Reading a Binder Interface: Replacement Trials on a Minibinder for Bacterial Acylphosphatase

The target is a bacterial acylphosphatase, a small enzyme that cleaves acyl phosphates. Every structure and outcome below is a computer prediction; no binding has been measured.

Target sequence: MKEYEIKVCGRVQGVWFRKFTKEKAKETGIKGWVKNLPDGNVLVIAQAEKTDLDTFIDYLKVGPPMARVDKIFTSENNVLSDFDNFSIKY
Starting binder sequence: MSAEARFAYMDMMSDLYQYKGMAEFMPLNEKFVEDMLAFLYDMRGQFIELVKNSDVSSSDIKAFEDKYNEVEAMAKEKLERVKAEERSR

Modelled complex:
Amino acid sequence: MKEYEIKVCGRVQGVWFRKFTKEKAKETGIKGWVKNLPDGNVLVIAQAEKTDLDTFIDYLKVGPPMARVDKIFTSENNVLSDFDNFSIKY
Amino acid sequence: MSAEARFAYMDMMSDLYQYKGMAEFMPLNEKFVEDMLAFLYDMRGQFIELVKNSDVSSSDIKAFEDKYNEVEAMAKEKLERVKAEERSR
Repeated sequence: MKEYEIKVCGRVQGVWFRKFTKEKAKETGIKGWVKNLPDGNVLVIAQAEKTDLDTFIDYLKVGPPMARVDKIFTSENNVLSDFDNFSIKY
Repeated sequence: MSAEARFAYMDMMSDLYQYKGMAEFMPLNEKFVEDMLAFLYDMRGQFIELVKNSDVSSSDIKAFEDKYNEVEAMAKEKLERVKAEERSR
């Protein structure tokens, strides 16, 4: 069980990216959340086994049809948060 | 209100306008509309916390509540129409 902090850069706000992210998290068993950042990027906190996280990140690289994902930055958090679902946060 | 709180408020309002457009103009299935209503309910809970923790003006509160109620009503009506259409097929 690992926890990743993932920043998604590109045209990723206003294009249903957070809903796409939640749908893929459900499909891959990811817990955590996704939110829009003021700088125009999207931040994801994702907790799962490494193989599921790798699959999830691969989905994020594609994104929904209206999105353009230019760059993804991933780092591993040292402490596991307590999540029981995957949510969109404001 | 802080810059962080203002961004969260504007982000919520932006999502409400997007959901209004979808409910008004898009062919949506029952599952999608049910998910939209669940999302709206969760957003309202987060808005209540935003107001509790921030100095949100009464005009901004009214604007959110008016738009939220409008979108929620549209989504509920859409759900009933979609359910009726599916039963008649």

The binder is an 89-residue minibinder that lays two helices on the target. Helix 1 carries F7, which packs on target N36, L37 and P38; A8 and M12, which pack on target Y90; D11 and D15, which both form salt bridges with target R18; and Q18, Y19 and M22, which pack on target W16. On helix 2, F32 packs on target K19, F39 on target I88 and M43 on target Y90, while the side chain of Q46 hydrogen-bonds to the backbone of target I88 and Y90. The site therefore mixes greasy and aromatic patches with a basic stretch: R18, K19 and K22.

Each trial makes its replacements, always in the binder, on the running best, which at first is the starting design. Try guessing each outcome before reading on.

Trial 1. The replacements are M12I and M43Y. Together they are predicted to be severely harmful, so the starting design remains the running best. Both methionines pack on target Y90, one from each helix. With the variant, the model finds no placement it trusts, so no new contacts can be read. Possibly the branched and bulky newcomers fit less well around Y90 than flexible methionine.

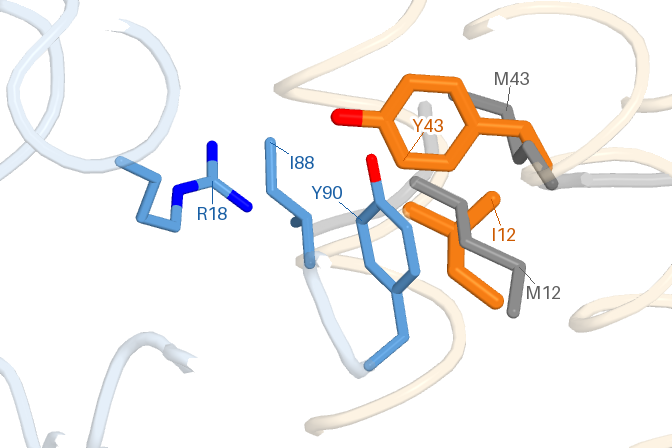
M12I and M43Y laid onto the earlier design's pose, near target R18, I88 and Y90; old side chains are gray, new ones orange and target residues blue. The close-ups each come from a single predicted structure, whose polar contacts are dashed; the text follows the consensus of the predictions, so the two can differ.

Trial 2. The replacements are D42Q and M43K. The pair is predicted to weaken binding greatly, and the running best is unchanged. D42 only grazes target I88, whereas M43 packs on target Y90. Again the modelled placement is unreliable. A likely factor is that lysine puts a charge where a greasy side chain met an aromatic ring, but D42Q is not tested separately.

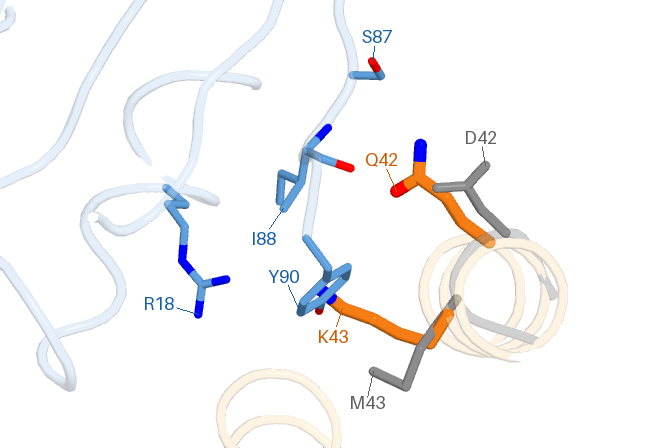
D42Q and M43K laid onto the earlier design's pose, with target R18, S87, I88 and Y90.

Trial 3. The replacements are A23L and D35S. The modelled interface improves, and this variant becomes the running best. Position 23 has no steady target contact before or after, and D35 gives up only a marginal touch on target K19. Elsewhere, D15 and Y19 now engage K19, while Q18 loses its packing on W16 and F32 its packing on K19. The contacts do not show how the replacements cause these shifts, or which one matters.

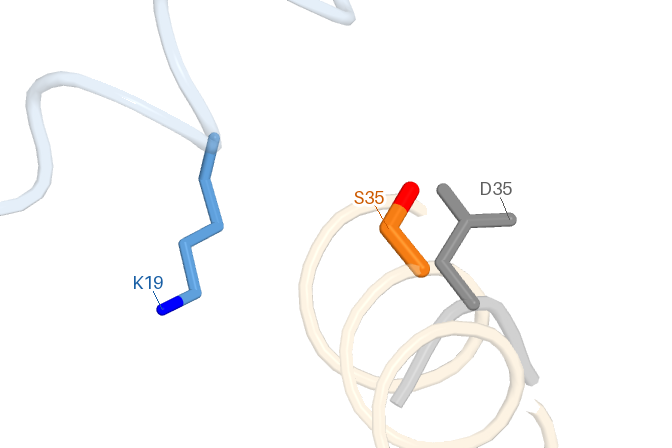
D35S beside target K19.

Trial 4. The replacements are D11E and Q18L. They are predicted to be deleterious, and the running best stays. D11 pairs with target R18 and hydrogen-bonds to target N36; E11 keeps the N36 bond but loses the salt bridge. Q18, whose side chain now hydrogen-bonds to the backbone of target G14, becomes a leucine packing on target W16. The lost polar contacts may outweigh that greasy gain.

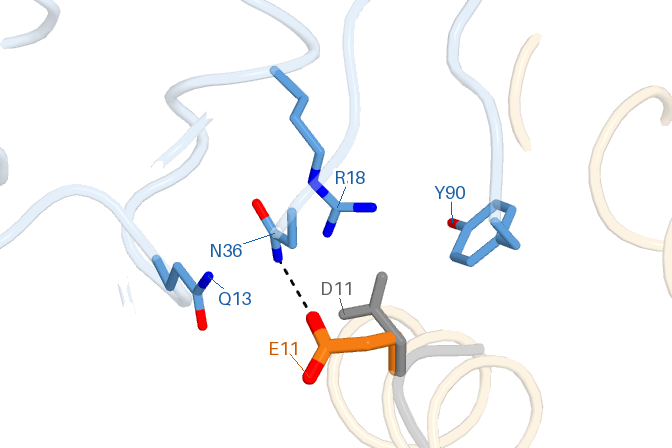
D11E with target Q13, R18, N36 and Y90.

Trial 5. The replacements are Q18F and Y19K. A large predicted loss follows, and the running best is kept. F18 packs on target W16 but gives up the bond to G14. Y19 had packed on target W16 and K19 and hydrogen-bonded to K19; K19 of the binder has no steady target contact. Like charges repel, so a lysine facing the target's own lysine is a plausible culprit, though the pair is not separated.

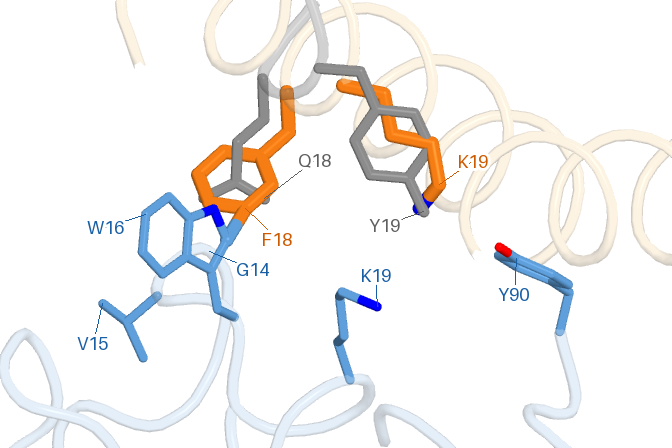
Q18F and Y19K with target G14, V15, W16, K19 and Y90.

Trial 6. The replacements are A8L and D11E. This combination is predicted to be badly harmful and is not carried forward. A8 is a small residue against target Y90, and D11 bridges to target R18. The model offers no dependable pose for the variant. Leucine may simply be too large for the space alanine fills, but the contacts cannot confirm it.

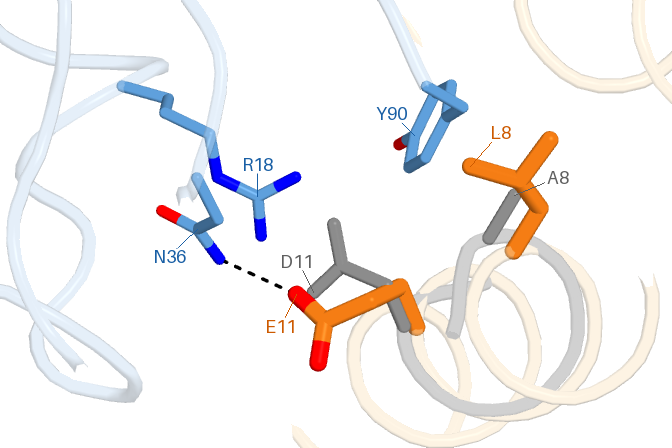
A8L and D11E with target R18, N36 and Y90.

Trial 7. The replacements are M12K and Y19Q. Binding is predicted to weaken greatly, and the running best holds. M12 packs on target Y90, and Y19 on target W16 and K19. Once more no trustworthy placement emerges. Both replacements trade greasy or aromatic surface for polarity, which probably suits these aromatic neighbors poorly.

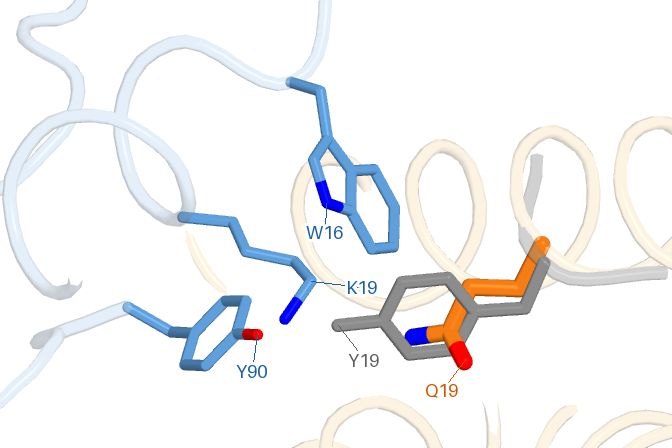
Y19Q with target W16, K19 and Y90.

Trial 8. The replacements are F32L and F39R. The modelled interface deteriorates, and the running best remains. F32 packs on target W16, but L32 has no steady contact. F39 packs on target W16, K19 and I88, and R39 keeps only I88. The K19 contacts of D15 and Y19 disappear too. Arginine near the basic K19 probably brings repulsion.

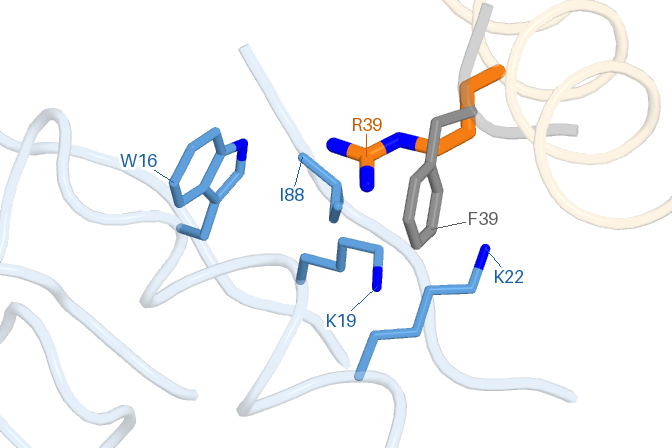
F39R with target W16, K19, K22 and I88.

Trial 9. The replacements are D11E and F32L. They are predicted to be harmful, and the running best is retained. E11 keeps its hydrogen bond to target N36 but drops the salt bridge with target R18. L32 again lacks a steady target contact, perhaps because it is smaller than phenylalanine and not aromatic. F39 shifts from W16 toward Y90, and Q18 and Y19 lose their hydrogen bonds.

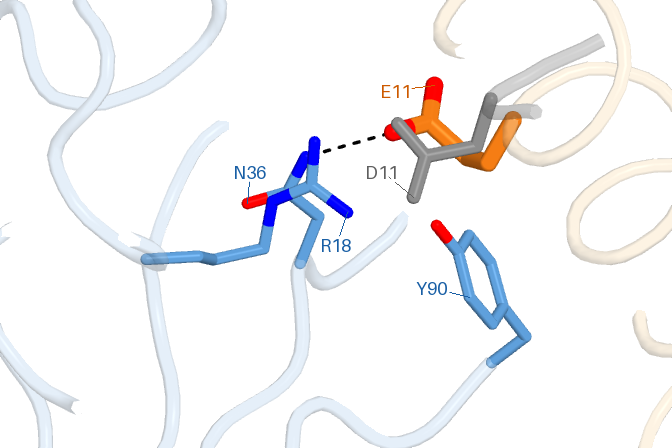
D11E with target R18, N36 and Y90.

Trial 10. The replacements are Q18G and F39D. They are predicted to strengthen binding, and the variant becomes the running best. G18 hardly reaches target W16, and the bond to G14 is gone. D39 gives up F39's packing but forms salt bridges with target K19 and K22, a natural match of opposite charges. F32 and S35 also pick up K19, while D15 and Y19 let it go. The charge match is the likelier source of the gain, but Q18G is not isolated.

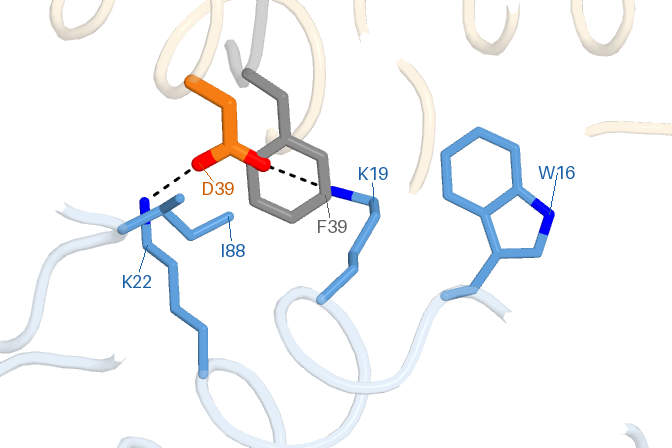
F39D with target W16, K19, K22 and I88.

Trial 11. The replacements are D11E and M12Q. They are predicted to be neutral, so the running best is not replaced. E11 loses the salt bridge with target R18 yet keeps its bond to target N36, and Q12 still packs on target Y90. D15 also bridges to R18, which may be why losing one acid there costs little.

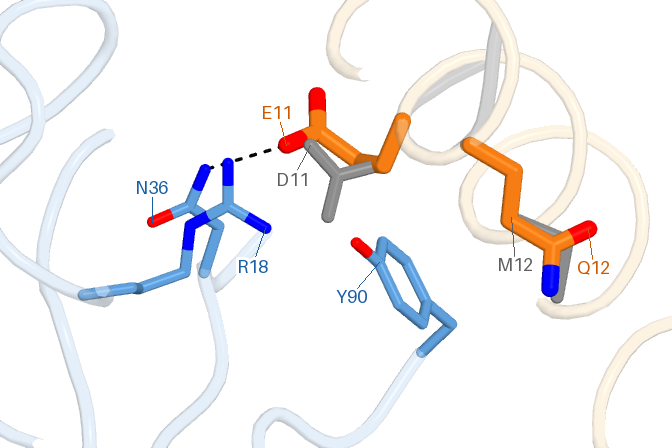
D11E and M12Q with target R18, N36 and Y90.

Trial 12. The replacements are S35E and D39F. A steep predicted loss results, and the running best stands. E35 swaps a hydrogen bond with target K19 for a salt bridge with target K26. F39 regains packing on target I88 and touches K19 and K22, but can no longer pair with their charges. That lost pairing is a reasonable, unproven explanation.

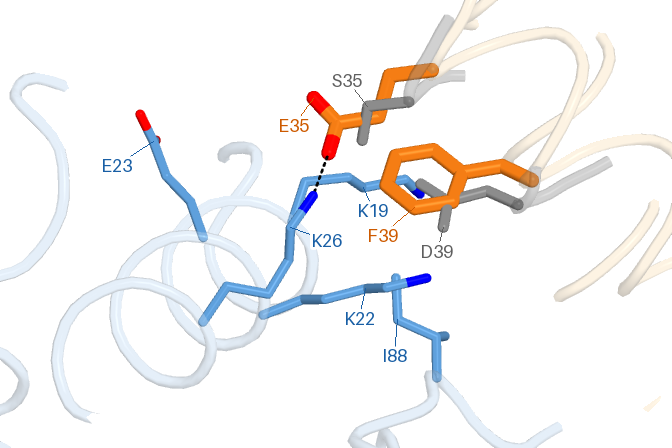
S35E and D39F with target K19, K22, E23, K26 and I88.

Trial 13. The replacements are M12L and D39E. The pair is predicted to be deleterious, and the running best continues. L12 still packs on target Y90, though A8 loses its own contact there. E39 keeps the salt bridge with target K22 but not the one with K19. The acid's extra length may spoil the double pairing.

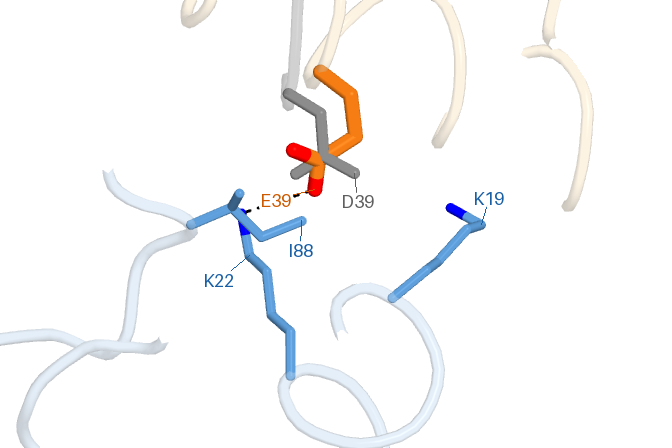
D39E with target K19, K22 and I88.

Trial 14. The replacements are F32M and D39K. They are predicted to be strongly harmful, and the running best is unaltered. M32 loses the packing on target K19, and K39 only packs on target I88. Lysine reverses the charge facing target K19 and K22, so attraction probably turns to repulsion.

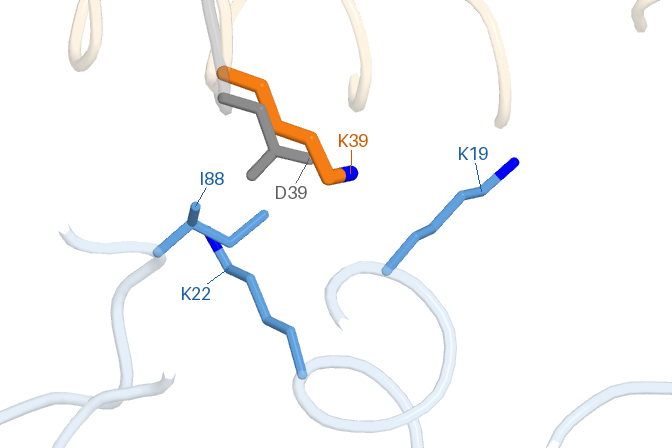
D39K with target K19, K22 and I88.

Trial 15. The replacements are A8I and Q46A. Binding is predicted to weaken sharply, and the running best persists. I8 still packs on target Y90. A46 does too, but alanine has no polar side chain to hydrogen-bond to the backbone of target I88 and Y90. That loss is the clearest change, though A8I may contribute.

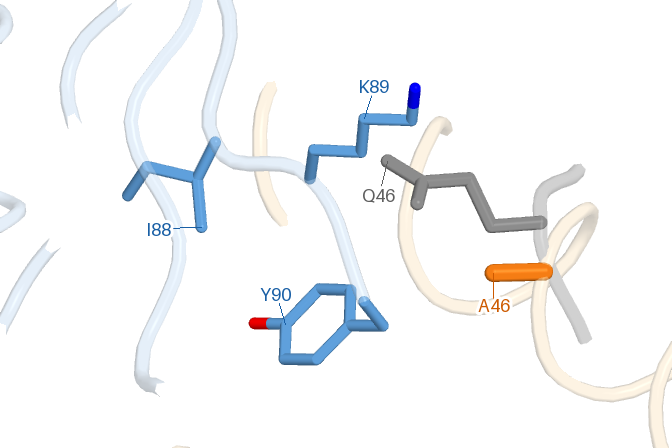
Q46A with target I88, K89 and Y90.

Trial 16. The replacements are F7K and Q46N. The predicted loss is large, and the running best is not displaced. K7 still lies against target N36, L37 and P38 and adds a hydrogen bond to target Q13, but a charged chain probably suits the greasy L37 and P38 less well. N46, shorter than glutamine, loses its backbone hydrogen bonds. D11 also loses target R18.

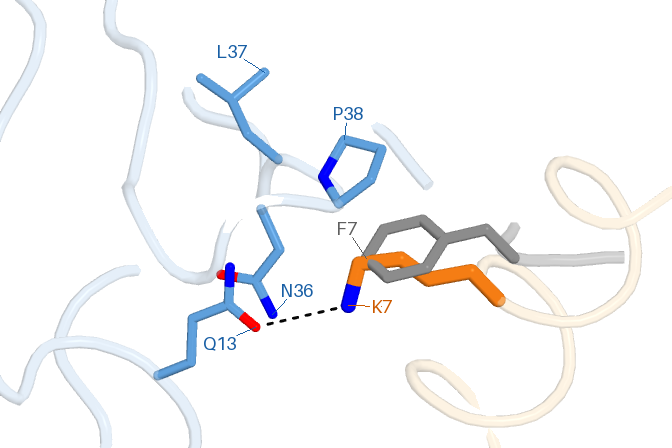
F7K with target Q13, N36, L37 and P38.

Trial 17. The replacements are D11T and D42N. They are predicted to be beneficial, and the variant becomes the running best. T11 gives up the salt bridge with target R18 and the contacts with target N36, keeping only its packing on target Y90. N42 turns a marginal touch into a side-chain hydrogen bond to the backbone of target I88. That new bond is a plausible source of the gain, but the pair is not separated.

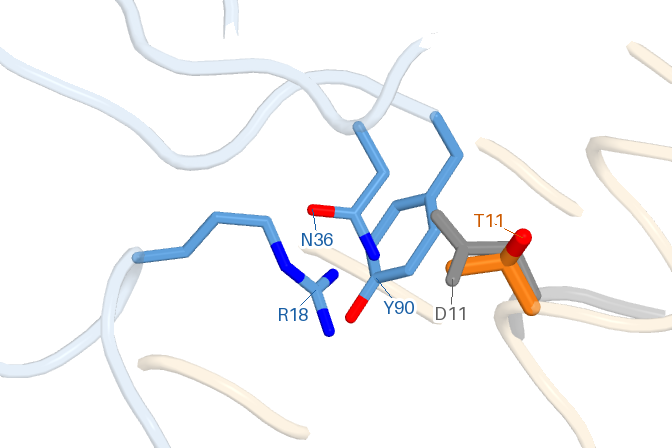
D11T with target R18, N36 and Y90.

The last running best is the overall best. It carries D11T, Q18G, A23L, D35S, F39D and D42N, and is predicted to bind far more strongly than the starting design, with a confidently modelled interface.

Final binder sequence: MSAEARFAYMTMMSDLYGYKGMLEFMPLNEKFVESMLADLYNMRGQFIELVKNSDVSSSDIKAFEDKYNEVEAMAKEKLERVKAEERSR

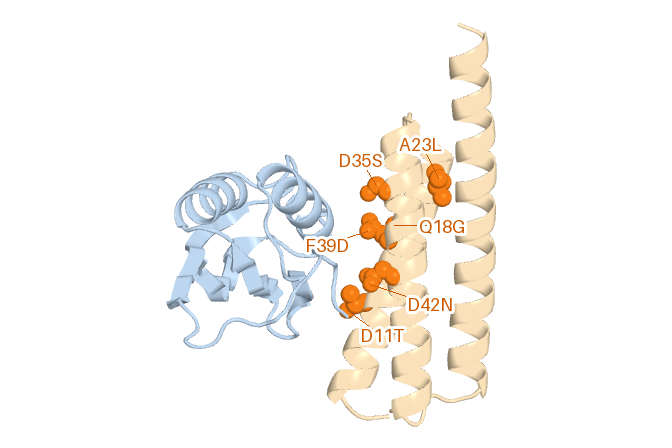
The whole final complex, with the target in pale blue, the binder in pale orange and the side chains changed from the start as orange spheres.

What does this target want from a binder? Most replacements came in pairs, so these lessons are what the predictions favor, not proven rules.

Around target Y90, they favor a small residue at 8 and methionine at 43. Position 12 is more forgiving: glutamine is tolerated there alongside D11E, but isoleucine, leucine and lysine appear only in losing pairs. At 7, phenylalanine suits the greasy L37 and P38 better than lysine appears to.

Near target W16 and K19, the predictions favor aromatic Y19 and F32; every substitute tried at either position sits in a losing pair. Position 18 needs no large side chain, since glycine appears in a winning pair.

Facing target K19 and K22, position 39 favors aspartate. Phenylalanine, glutamate and especially the basic residues fare worse in their pairs. At 35, serine is favored over the aspartate and glutamate tried.

The exposed backbone of I88 and Y90 favors side chains that can hydrogen-bond: glutamine at 46, where asparagine and alanine lose the bonds, and asparagine at 42. For R18, D15 supplies an acid, and position 11 seems able to do without one.

Above all, avoid placing positive charge against the basic stretch, enlarging residue 8, or giving up the hydrogen bonds of Q46.